The target is a HicA family toxin from a type II toxin-antitoxin system of a Deltaproteobacteria bacterium.

Target sequence: MNYTGKHLTKAALKLGYMIKEGGKHILVFDPTTGRLISIFPRGKIKKKGTLAAILKQLGVTEAELKNLI

Starting antibody Fv: VH: QVQLVQSGAEVKKPGASVKVSCKASGYTFTNYVIHWVRQAPGQGLEWMGYIYPGLGFTEYNQKFKDRVTMTRDTSTSTVYMELSSLRSEDTAVYYCAREGSSGSDRLYWGQGTLVTVSS VL: DVVMTQSPLSLPVTLGQPASISCRSSQSLLHINGNNSLHWFQQRPGQSPRRLIYKASNRDSGVPDRFSGSGSGTDFTLKISRVEAEDVGVYYCSQVFQFPLTFGGGTKVEIK

This is the structural model for those sequences.
């Protein structure tokens, strides 16, 4: 499945993260600490390594991601 | 060690602009958000906004959105906060602060920059 | 915006006695992960602020155990079990639940 920043944003919102859109990128903040925890492009996430890092930052597996989008 | 060093105190007249600098060292400048917080004399803390130096991305408190601009220079590891159309109510100490790396990590604050607006 | 209300504004205390500071938010700060998005800061005279407590009840590194935070949702308390001379200053609560980030009005702790 090809994931986009829109898919990741939907999941992050459902997980309760704060989202800010900055041009071509989306910034995700942890509302319990105020810390910027993830940054990803709005468009397609092309590299598997990049997707894996984002999922780790959001604290979910790919299976959990699929249930949130 | 992480350090944030701000520019010196300024005296301005109403209607002018001020640009305060905050030079960062001891960490990867582009990886961490820097917040700006101000404190009027004898008053509490007020969040003005942040800049993410990695992208130059900013978010401003709505109270200041038409008068504040935050920028960065990655070659000097410096962020700037410019406040325009100054009023006497803008007299305050202005702080830059780097976010912590985790919930248990210490936040790092600059030493503060006093901006005095008087006629 | 989330409004943060502190009380008291001024808190004169006797050395060695306890102190208690209240902070109330205009909406719940309880995140779905079970953590409260509330911090406590100390500002000693002439210094930059310092975080004491994060996520309502966790002491930052190097903060003495006489400081404790409690509460959840909209009502939070910072306690100092035995006030020392070095505890003089202004204490602020802060919410990081949503932008804009907001602070309480402060509580000035003084030795009487």
């Amino acid at each position: 499945m090809n994931y986009t920043g829109k898919h990741l944003t939907k999941a992050a919102l459902k997980l309760g993260y704060m989202i800010k859109e900055g041009g071509k990128h989306i910034l995700v903040f942890d509302p319990t600490t105020g810390r910027l925890i993830s940054i990803f492009p709005r468009g397609k996430i092309k590299k598997k390594g990049t997707l894996a890092a984002i999922l780790k930052q959001l604290g979910v597996t790919e299976a959990e991601l699929k249930n949130l989008i | 060690q992480v350090q944030l060093v701000q520019s010196g105190a300024e005296v301005k007249k109403p209607g002018a602009s001020v640009k305060v600098s905050c030079k960062a060292s001891g960490y990867t400048f582009t990886n961490y958000v820097i917040h700006w917080v101000r404190q009027a004399p004898g008053q509490g803390l007020e969040w003005m906004g942040y800049i993410y130096p990695g992208l130059g991305f900013t978010e401003y408190n709505q109270k200041f959105k038409d008068r504040v601009t935050m920028t960065r220079d990655t070659s000097t590891s410096t962020v700037y906060m410019e406040l325009s159309s100054l009023r006497s109510e803008d007299t305050a100490v202005y702080y830059c602060a780097r976010e912590g790396s985790s919930g248990s990590d210490r936040l790092y604050w600059g030493q503060g920059t006093l901006v005095t607006v008087s006629s | 915006d989330v409004v943060m209300t502190q009380s008291p504004l001024s808190l004169p205390v006797t050395l060695g006695q306890p102190a208690s500071i209240s902070c109330r938010s205009s909406q719940s700060l309880l995140h779905i992960n079970g953590n409260n998005s509330l911090h406590w800061f100390q500002q000693r005279p002439g210094q930059s602020p310092r975080r004491l407590i994060y996520k309502a009840s966790n002491r930052d590194s190097g903060v003495p155990d006489r400081f404790s935070g409690s509460g959840s949702g909209t009502d939070f308390t910072l306690k100092i079990s035995r006030v020392e001379a070095e505890d003089v200053g202004v204490y602020y609560c802060s919410q990081v639940f949503q932008f804009p980030l907001t602070f309480g009005g402060g509580t000035k702790v003084e030795i009487k």

The site spans strands bearing the hydrophobic Met18, Leu27, Phe29, Leu36 and Ile39 and the charged Lys20, Asp30 and Arg35, together with the loop from Pro31 to Thr33. Target residues have no prefix, while H: and L: mark the antibody's heavy and light chains, each numbered sequentially. All structures here are computed, and every effect on binding is a prediction drawn from them, not a measurement.

## Candidate 1

L:H31D + L:I32S alters CDR-L1, where L:His31 hydrogen bonds to the Gly16 backbone and rests against Pro31 and Thr32, and L:Ile32 touches Leu15. The pair is predicted to weaken binding and is dropped. No reliable pose emerges, but smaller polar residues probably cover this patch less well.

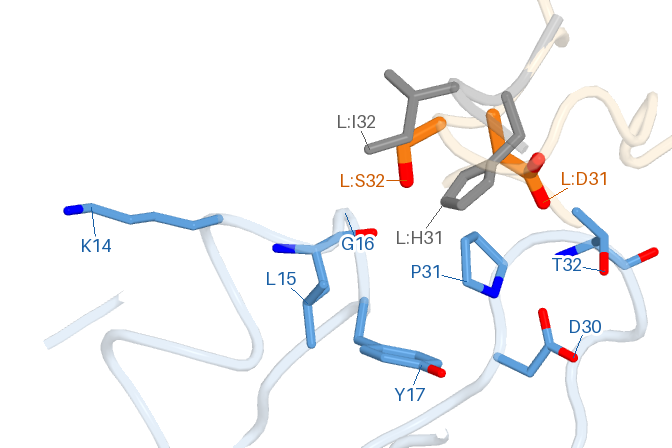
L:H31D + L:I32S overlaid on the earlier pose, with old side chains gray, new ones orange and target residues, including Leu15, Gly16 and Pro31, blue. Here and below, any dashes link polar atoms that lie close in one sampled model; only those that persist from model to model count as bonds in the text.

## Candidate 2

L:N33H + L:F99V replaces an asparagine that grazes Thr32 and a phenylalanine lying against Met18 and Phe29. This candidate is predicted to bind far worse than the starting design. Its placement is uncertain; loss of aromatic packing is a likely cause, though neither substitution is isolated.

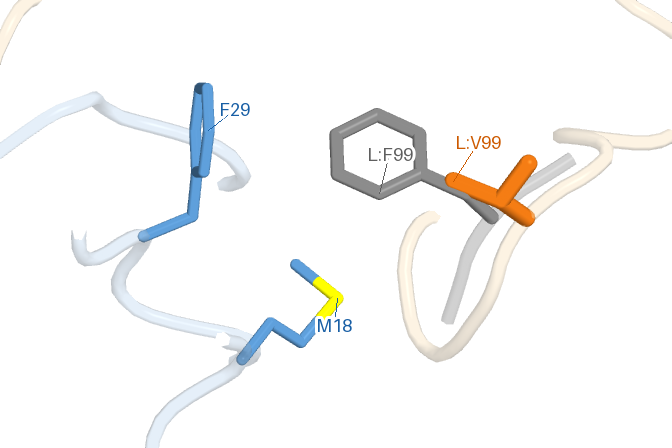
L:F99V overlaid on the earlier pose beside Met18 and Phe29.

## Candidate 3

In H:S102Y + L:S37D, the heavy-chain serine only brushes Arg35, whereas the light-chain serine hydrogen bonds to the Pro31 backbone and contacts Thr32. Binding is predicted to weaken, so the starting design stays. The complex cannot be modeled reliably, but aspartate may sit poorly near backbone carbonyls, or tyrosine may crowd CDR-H3.

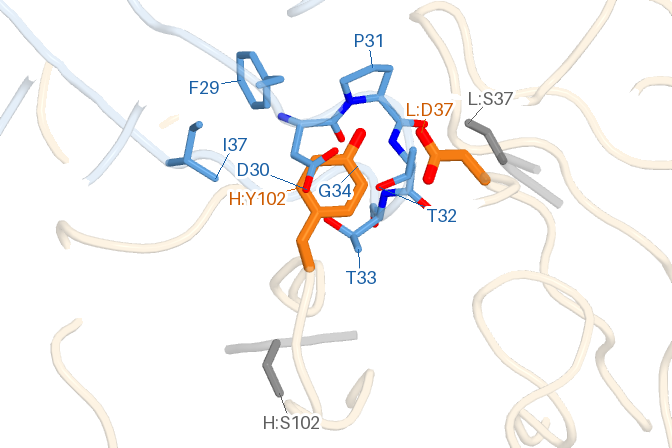
H:S102Y + L:S37D overlaid on the earlier pose near Phe29 through Gly34.

## Candidate 4

L:K55R + L:V96F changes a CDR-L2 lysine touching Thr32 and a CDR-L3 valine touching Thr33. Together they are predicted to strengthen binding greatly, and both are carried forward.

L:Arg55 forms a salt bridge with Asp30, hydrogen bonds to Thr32 and lies against both threonines. L:Phe96 covers Thr33 and Gly34, and L:His39 gains a hydrogen bond to the Thr32 backbone. Arginine's branched donor group and the larger ring plausibly enclose the loop more fully, although their shares cannot be separated here.

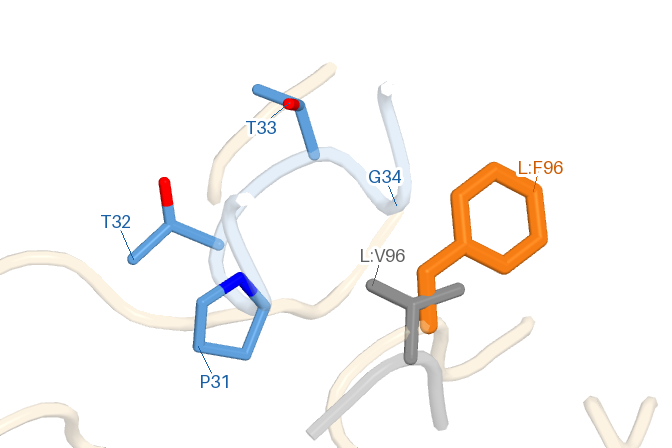
L:V96F beside Pro31, Thr32, Thr33 and Gly34.

## Candidate 5

H:G100E adds a side chain to a CDR-H3 glycine whose backbone hydrogen bonds to Arg35. The candidate is predicted to bind far worse than the best design so far. Glutamate scarcely reaches Thr33 and Arg35, H:Ser101 loses its bond to Arg35, and L:Arg55 loses its salt bridge and hydrogen bond. Glycine probably permits a close fit that glutamate disturbs, despite the nearby positive charge.

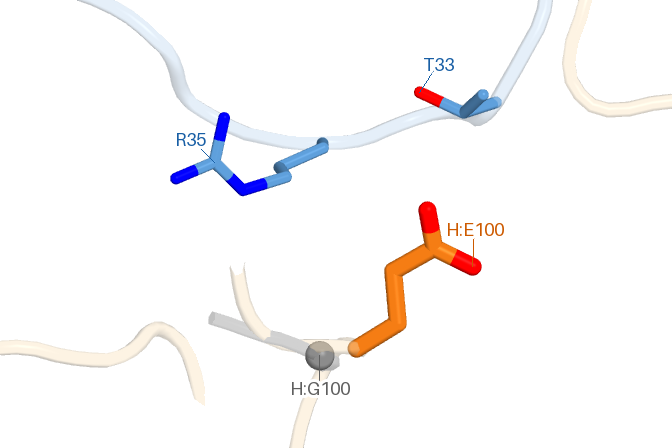
H:G100E with Thr33 and Arg35.

## Candidate 6

H:Y52V replaces a CDR-H2 tyrosine nestled against Leu27, Leu36 and Ile39. The substitution is predicted to weaken binding sharply and is not kept. No dependable pose results, but valine, though hydrophobic, is probably too short to span this patch.

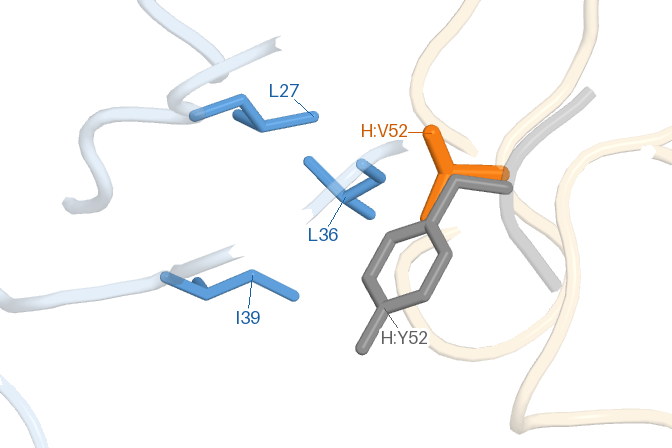
H:Y52V with Leu27, Leu36 and Ile39.

## Candidate 7

H:S101D + L:F99V alters a serine whose backbone bonds to Arg35 and the phenylalanine that now contacts Met18, Lys20 and Phe29. Much worse binding is predicted, and the pair is discarded. The pose is unresolved. Both candidates containing L:F99V fare badly, which suggests that the ring matters without proving it.

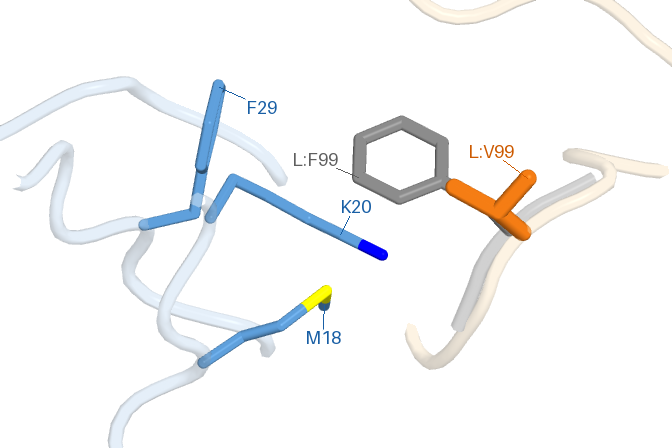
L:F99V overlaid on the earlier pose near Met18, Lys20 and Phe29.

## Candidate 8

L:F96R exchanges the ring covering Thr33 and Gly34 for arginine. This candidate is predicted to bind far worse. Its new contacts cannot be assigned, but a flexible, charged side chain probably replaces flat packing poorly and is costly to shield from water.

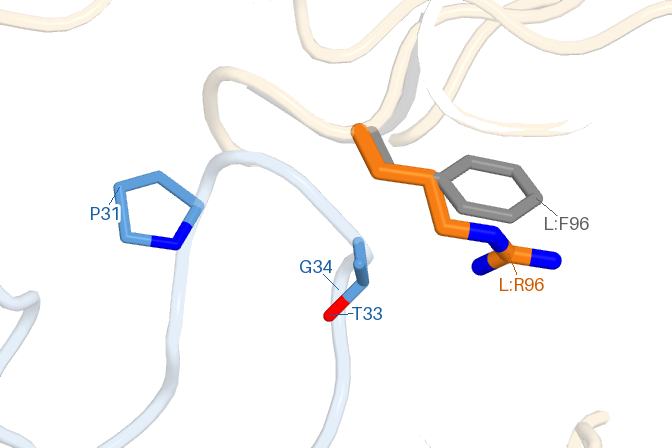
L:F96R overlaid on the earlier pose near Pro31, Thr33 and Gly34.

## Candidate 9

H:Y50W + L:R55T changes a tyrosine resting on Phe29 and the arginine engaging Asp30, Thr32 and Thr33. The combination is predicted to weaken binding and is set aside. H:Trp50 reaches Leu27 as well as Phe29, but H:Tyr52 loses Leu27, and L:Thr55 retains only packing against Thr32. New contacts elsewhere, with His25 and Leu15, apparently do not offset the missing polar bonds.

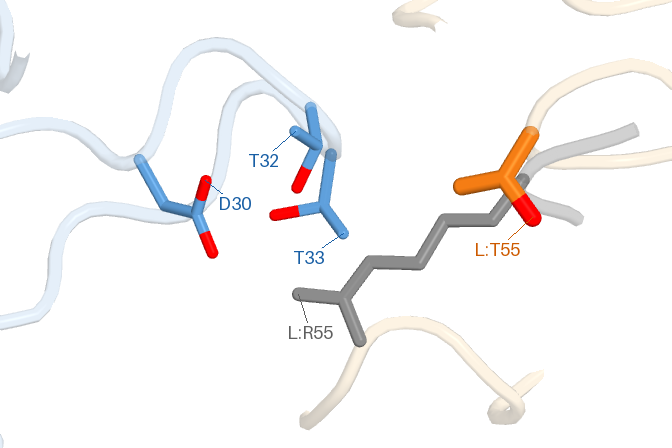
L:R55T with Asp30, Thr32 and Thr33.

## Candidate 10

L:R55S alone replaces the arginine that bonds to Asp30 and Thr32. Binding is predicted to weaken greatly, so arginine stays. Serine hydrogen bonds to the Thr32 backbone but does not reach Asp30. The bonds from L:His39 to Thr32 and H:Gly100 to Arg35 also disappear, although H:Glu99 gains a salt bridge with Arg35. Arginine's reach and charge therefore appear important in their own right.

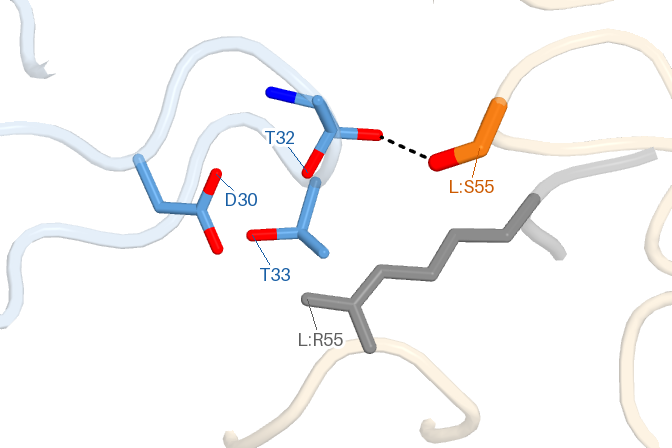
L:R55S with Asp30, Thr32 and Thr33.

## Candidate 11

L:S37G removes a side chain that at this stage hydrogen bonds to the backbones of Pro31 and Thr32. The candidate is predicted to bind better and becomes the best design so far. Glycine itself hardly touches the loop, but L:Ile32 regains contact with Leu15 and L:Phe97 settles against Pro31. Extra room or backbone freedom may let the light chain seat better, outweighing the lost bonds.

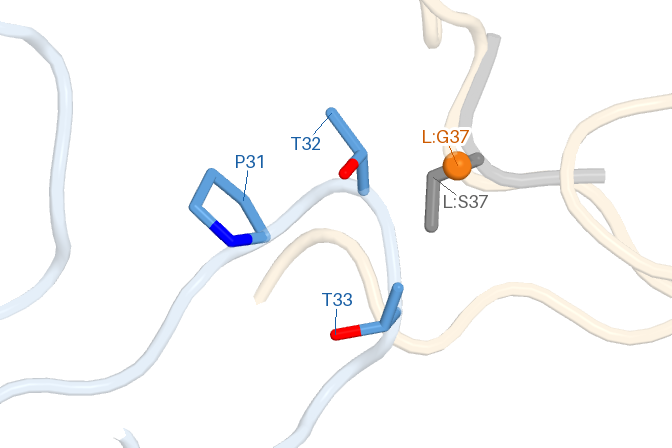
L:S37G beside Pro31, Thr32 and Thr33.

## Candidate 12

H:S101E replaces the serine whose backbone hydrogen bonds to Arg35. It is predicted to weaken binding and is not retained. Glutamate only skims Arg35 and forms no salt bridge, suggesting that backbone position matters more here than complementary charge.

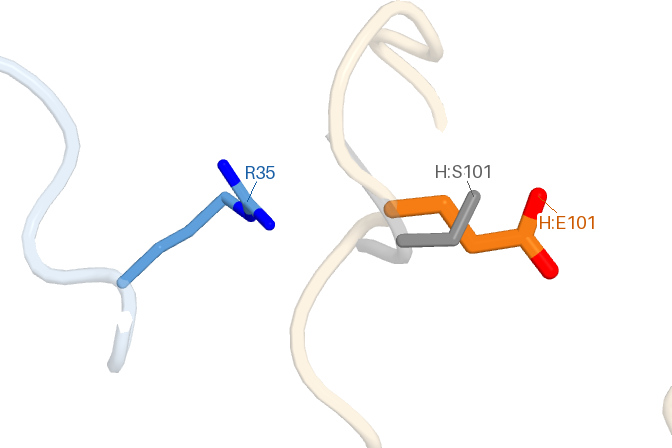
H:S101E beside Arg35.

## Candidate 13

H:E99L + L:R55K changes a glutamate bonded to the Leu36 backbone and the arginine bonded to Asp30 and Thr32. The result is predicted to bind far worse. No trustworthy pose is available. Leucine cannot make the glutamate's hydrogen bond, and lysine lacked the Asp30 bridge in the starting design, so either substitution could contribute.

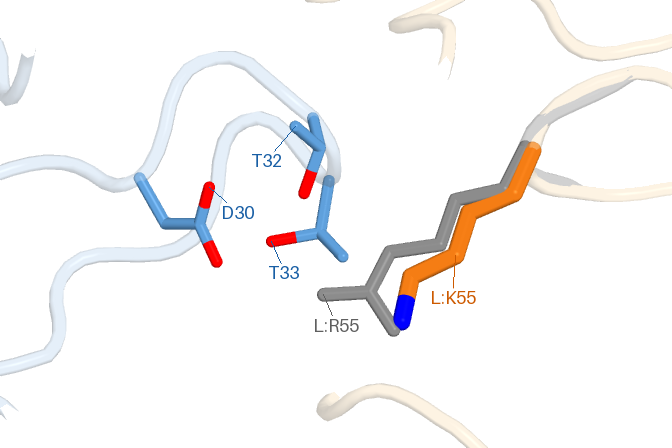
L:R55K overlaid on the earlier pose near Asp30, Thr32 and Thr33.

## Candidate 14

L:N33S shortens an asparagine in marginal contact with Thr32. Predicted binding is essentially unchanged, and asparagine is kept. Serine makes similarly faint contact, so this position probably contributes little.

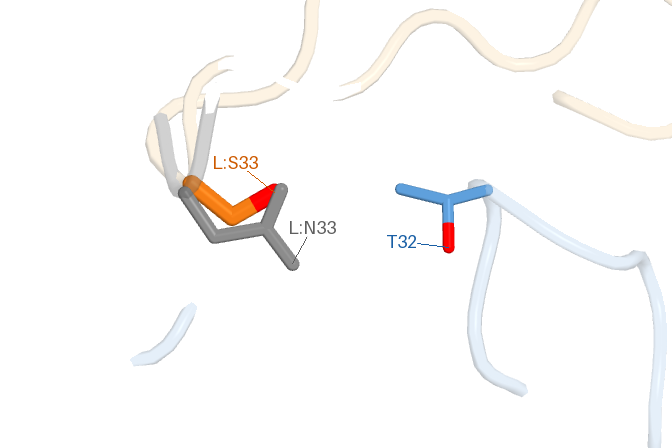
L:N33S beside Thr32.

## Candidate 15

H:S101Q + L:R55S alters the serine bonded to Arg35 and the arginine bridging to Asp30. The pair is predicted to weaken binding severely. Glutamine merely grazes Arg35, L:Ser55 bonds to the Thr32 backbone, and L:His39 gains contact with Thr33. Given candidate 10, losing the arginine could explain much of the decline.

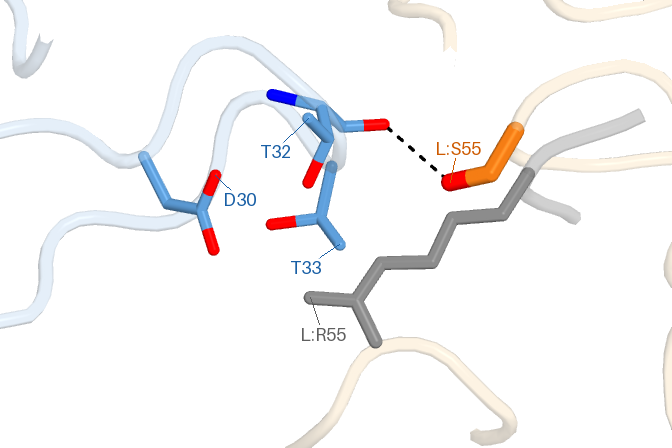
L:R55S near Asp30, Thr32 and Thr33.

## Candidate 16

H:S101Y + L:N36Y puts tyrosines in place of the serine bonded to Arg35 and an asparagine at the fringe of Thr32. This candidate is predicted to bind worse and is dropped. H:Tyr101 lies against Thr33 without the backbone bond, L:Tyr36 remains peripheral, and H:Asp105 gains a salt bridge with Arg35. These mixed changes do not clearly explain the outcome.

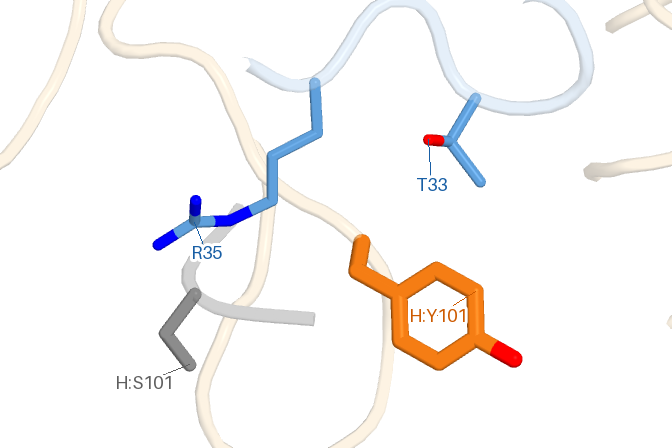
H:S101Y near Thr33 and Arg35, with the earlier binder overlaid on the new pose.

## The final design and what the target favors

The best design overall is candidate 11, carrying L:S37G + L:K55R + L:V96F. It is predicted to bind far better than the starting design, and its interface is modeled with confidence.

Final sequence: VH: QVQLVQSGAEVKKPGASVKVSCKASGYTFTNYVIHWVRQAPGQGLEWMGYIYPGLGFTEYNQKFKDRVTMTRDTSTSTVYMELSSLRSEDTAVYYCAREGSSGSDRLYWGQGTLVTVSS VL: DVVMTQSPLSLPVTLGQPASISCRSSQSLLHINGNNGLHWFQQRPGQSPRRLIYRASNRDSGVPDRFSGSGSGTDFTLKISRVEAEDVGVYYCSQFFQFPLTFGGGTKVEIK

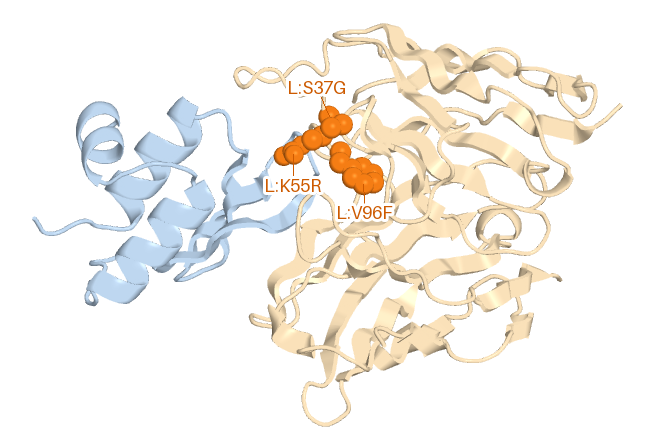
The whole final complex, with the target pale blue, the binder pale orange and the side chains that differ from the start as orange spheres.

The predictions favor a light chain fitted closely around Asp30 through Gly34. L:Arg55 supplies a long, positive side chain for Asp30 and Thr32, L:Phe96 lays a ring over Thr33 and Gly34, and L:Gly37 appears to leave room for neighboring residues to pack. L:His31 and L:Ile32, changed only as a pair, are best retained beside Gly16 and Leu15, whereas L:Asn33 tolerates serine.

On the strands, the models favor aromatic coverage: H:Tyr52 over Leu27, Leu36 and Ile39 and, less certainly, L:Phe99 over Met18 and Phe29. H:Tyr50 and H:Phe57 extend that surface, and H:Glu59 pairs with Lys20. In CDR-H3, H:Glu99 bonds to the Leu36 backbone, while the small H:Gly100 and H:Ser101 hold Arg35 through their own backbones.

The predictions argue against shrinking the rings on the hydrophobic patches, shortening L:Arg55, replacing L:Phe96 with arginine, or putting acidic or bulky residues in place of H:Gly100 and H:Ser101.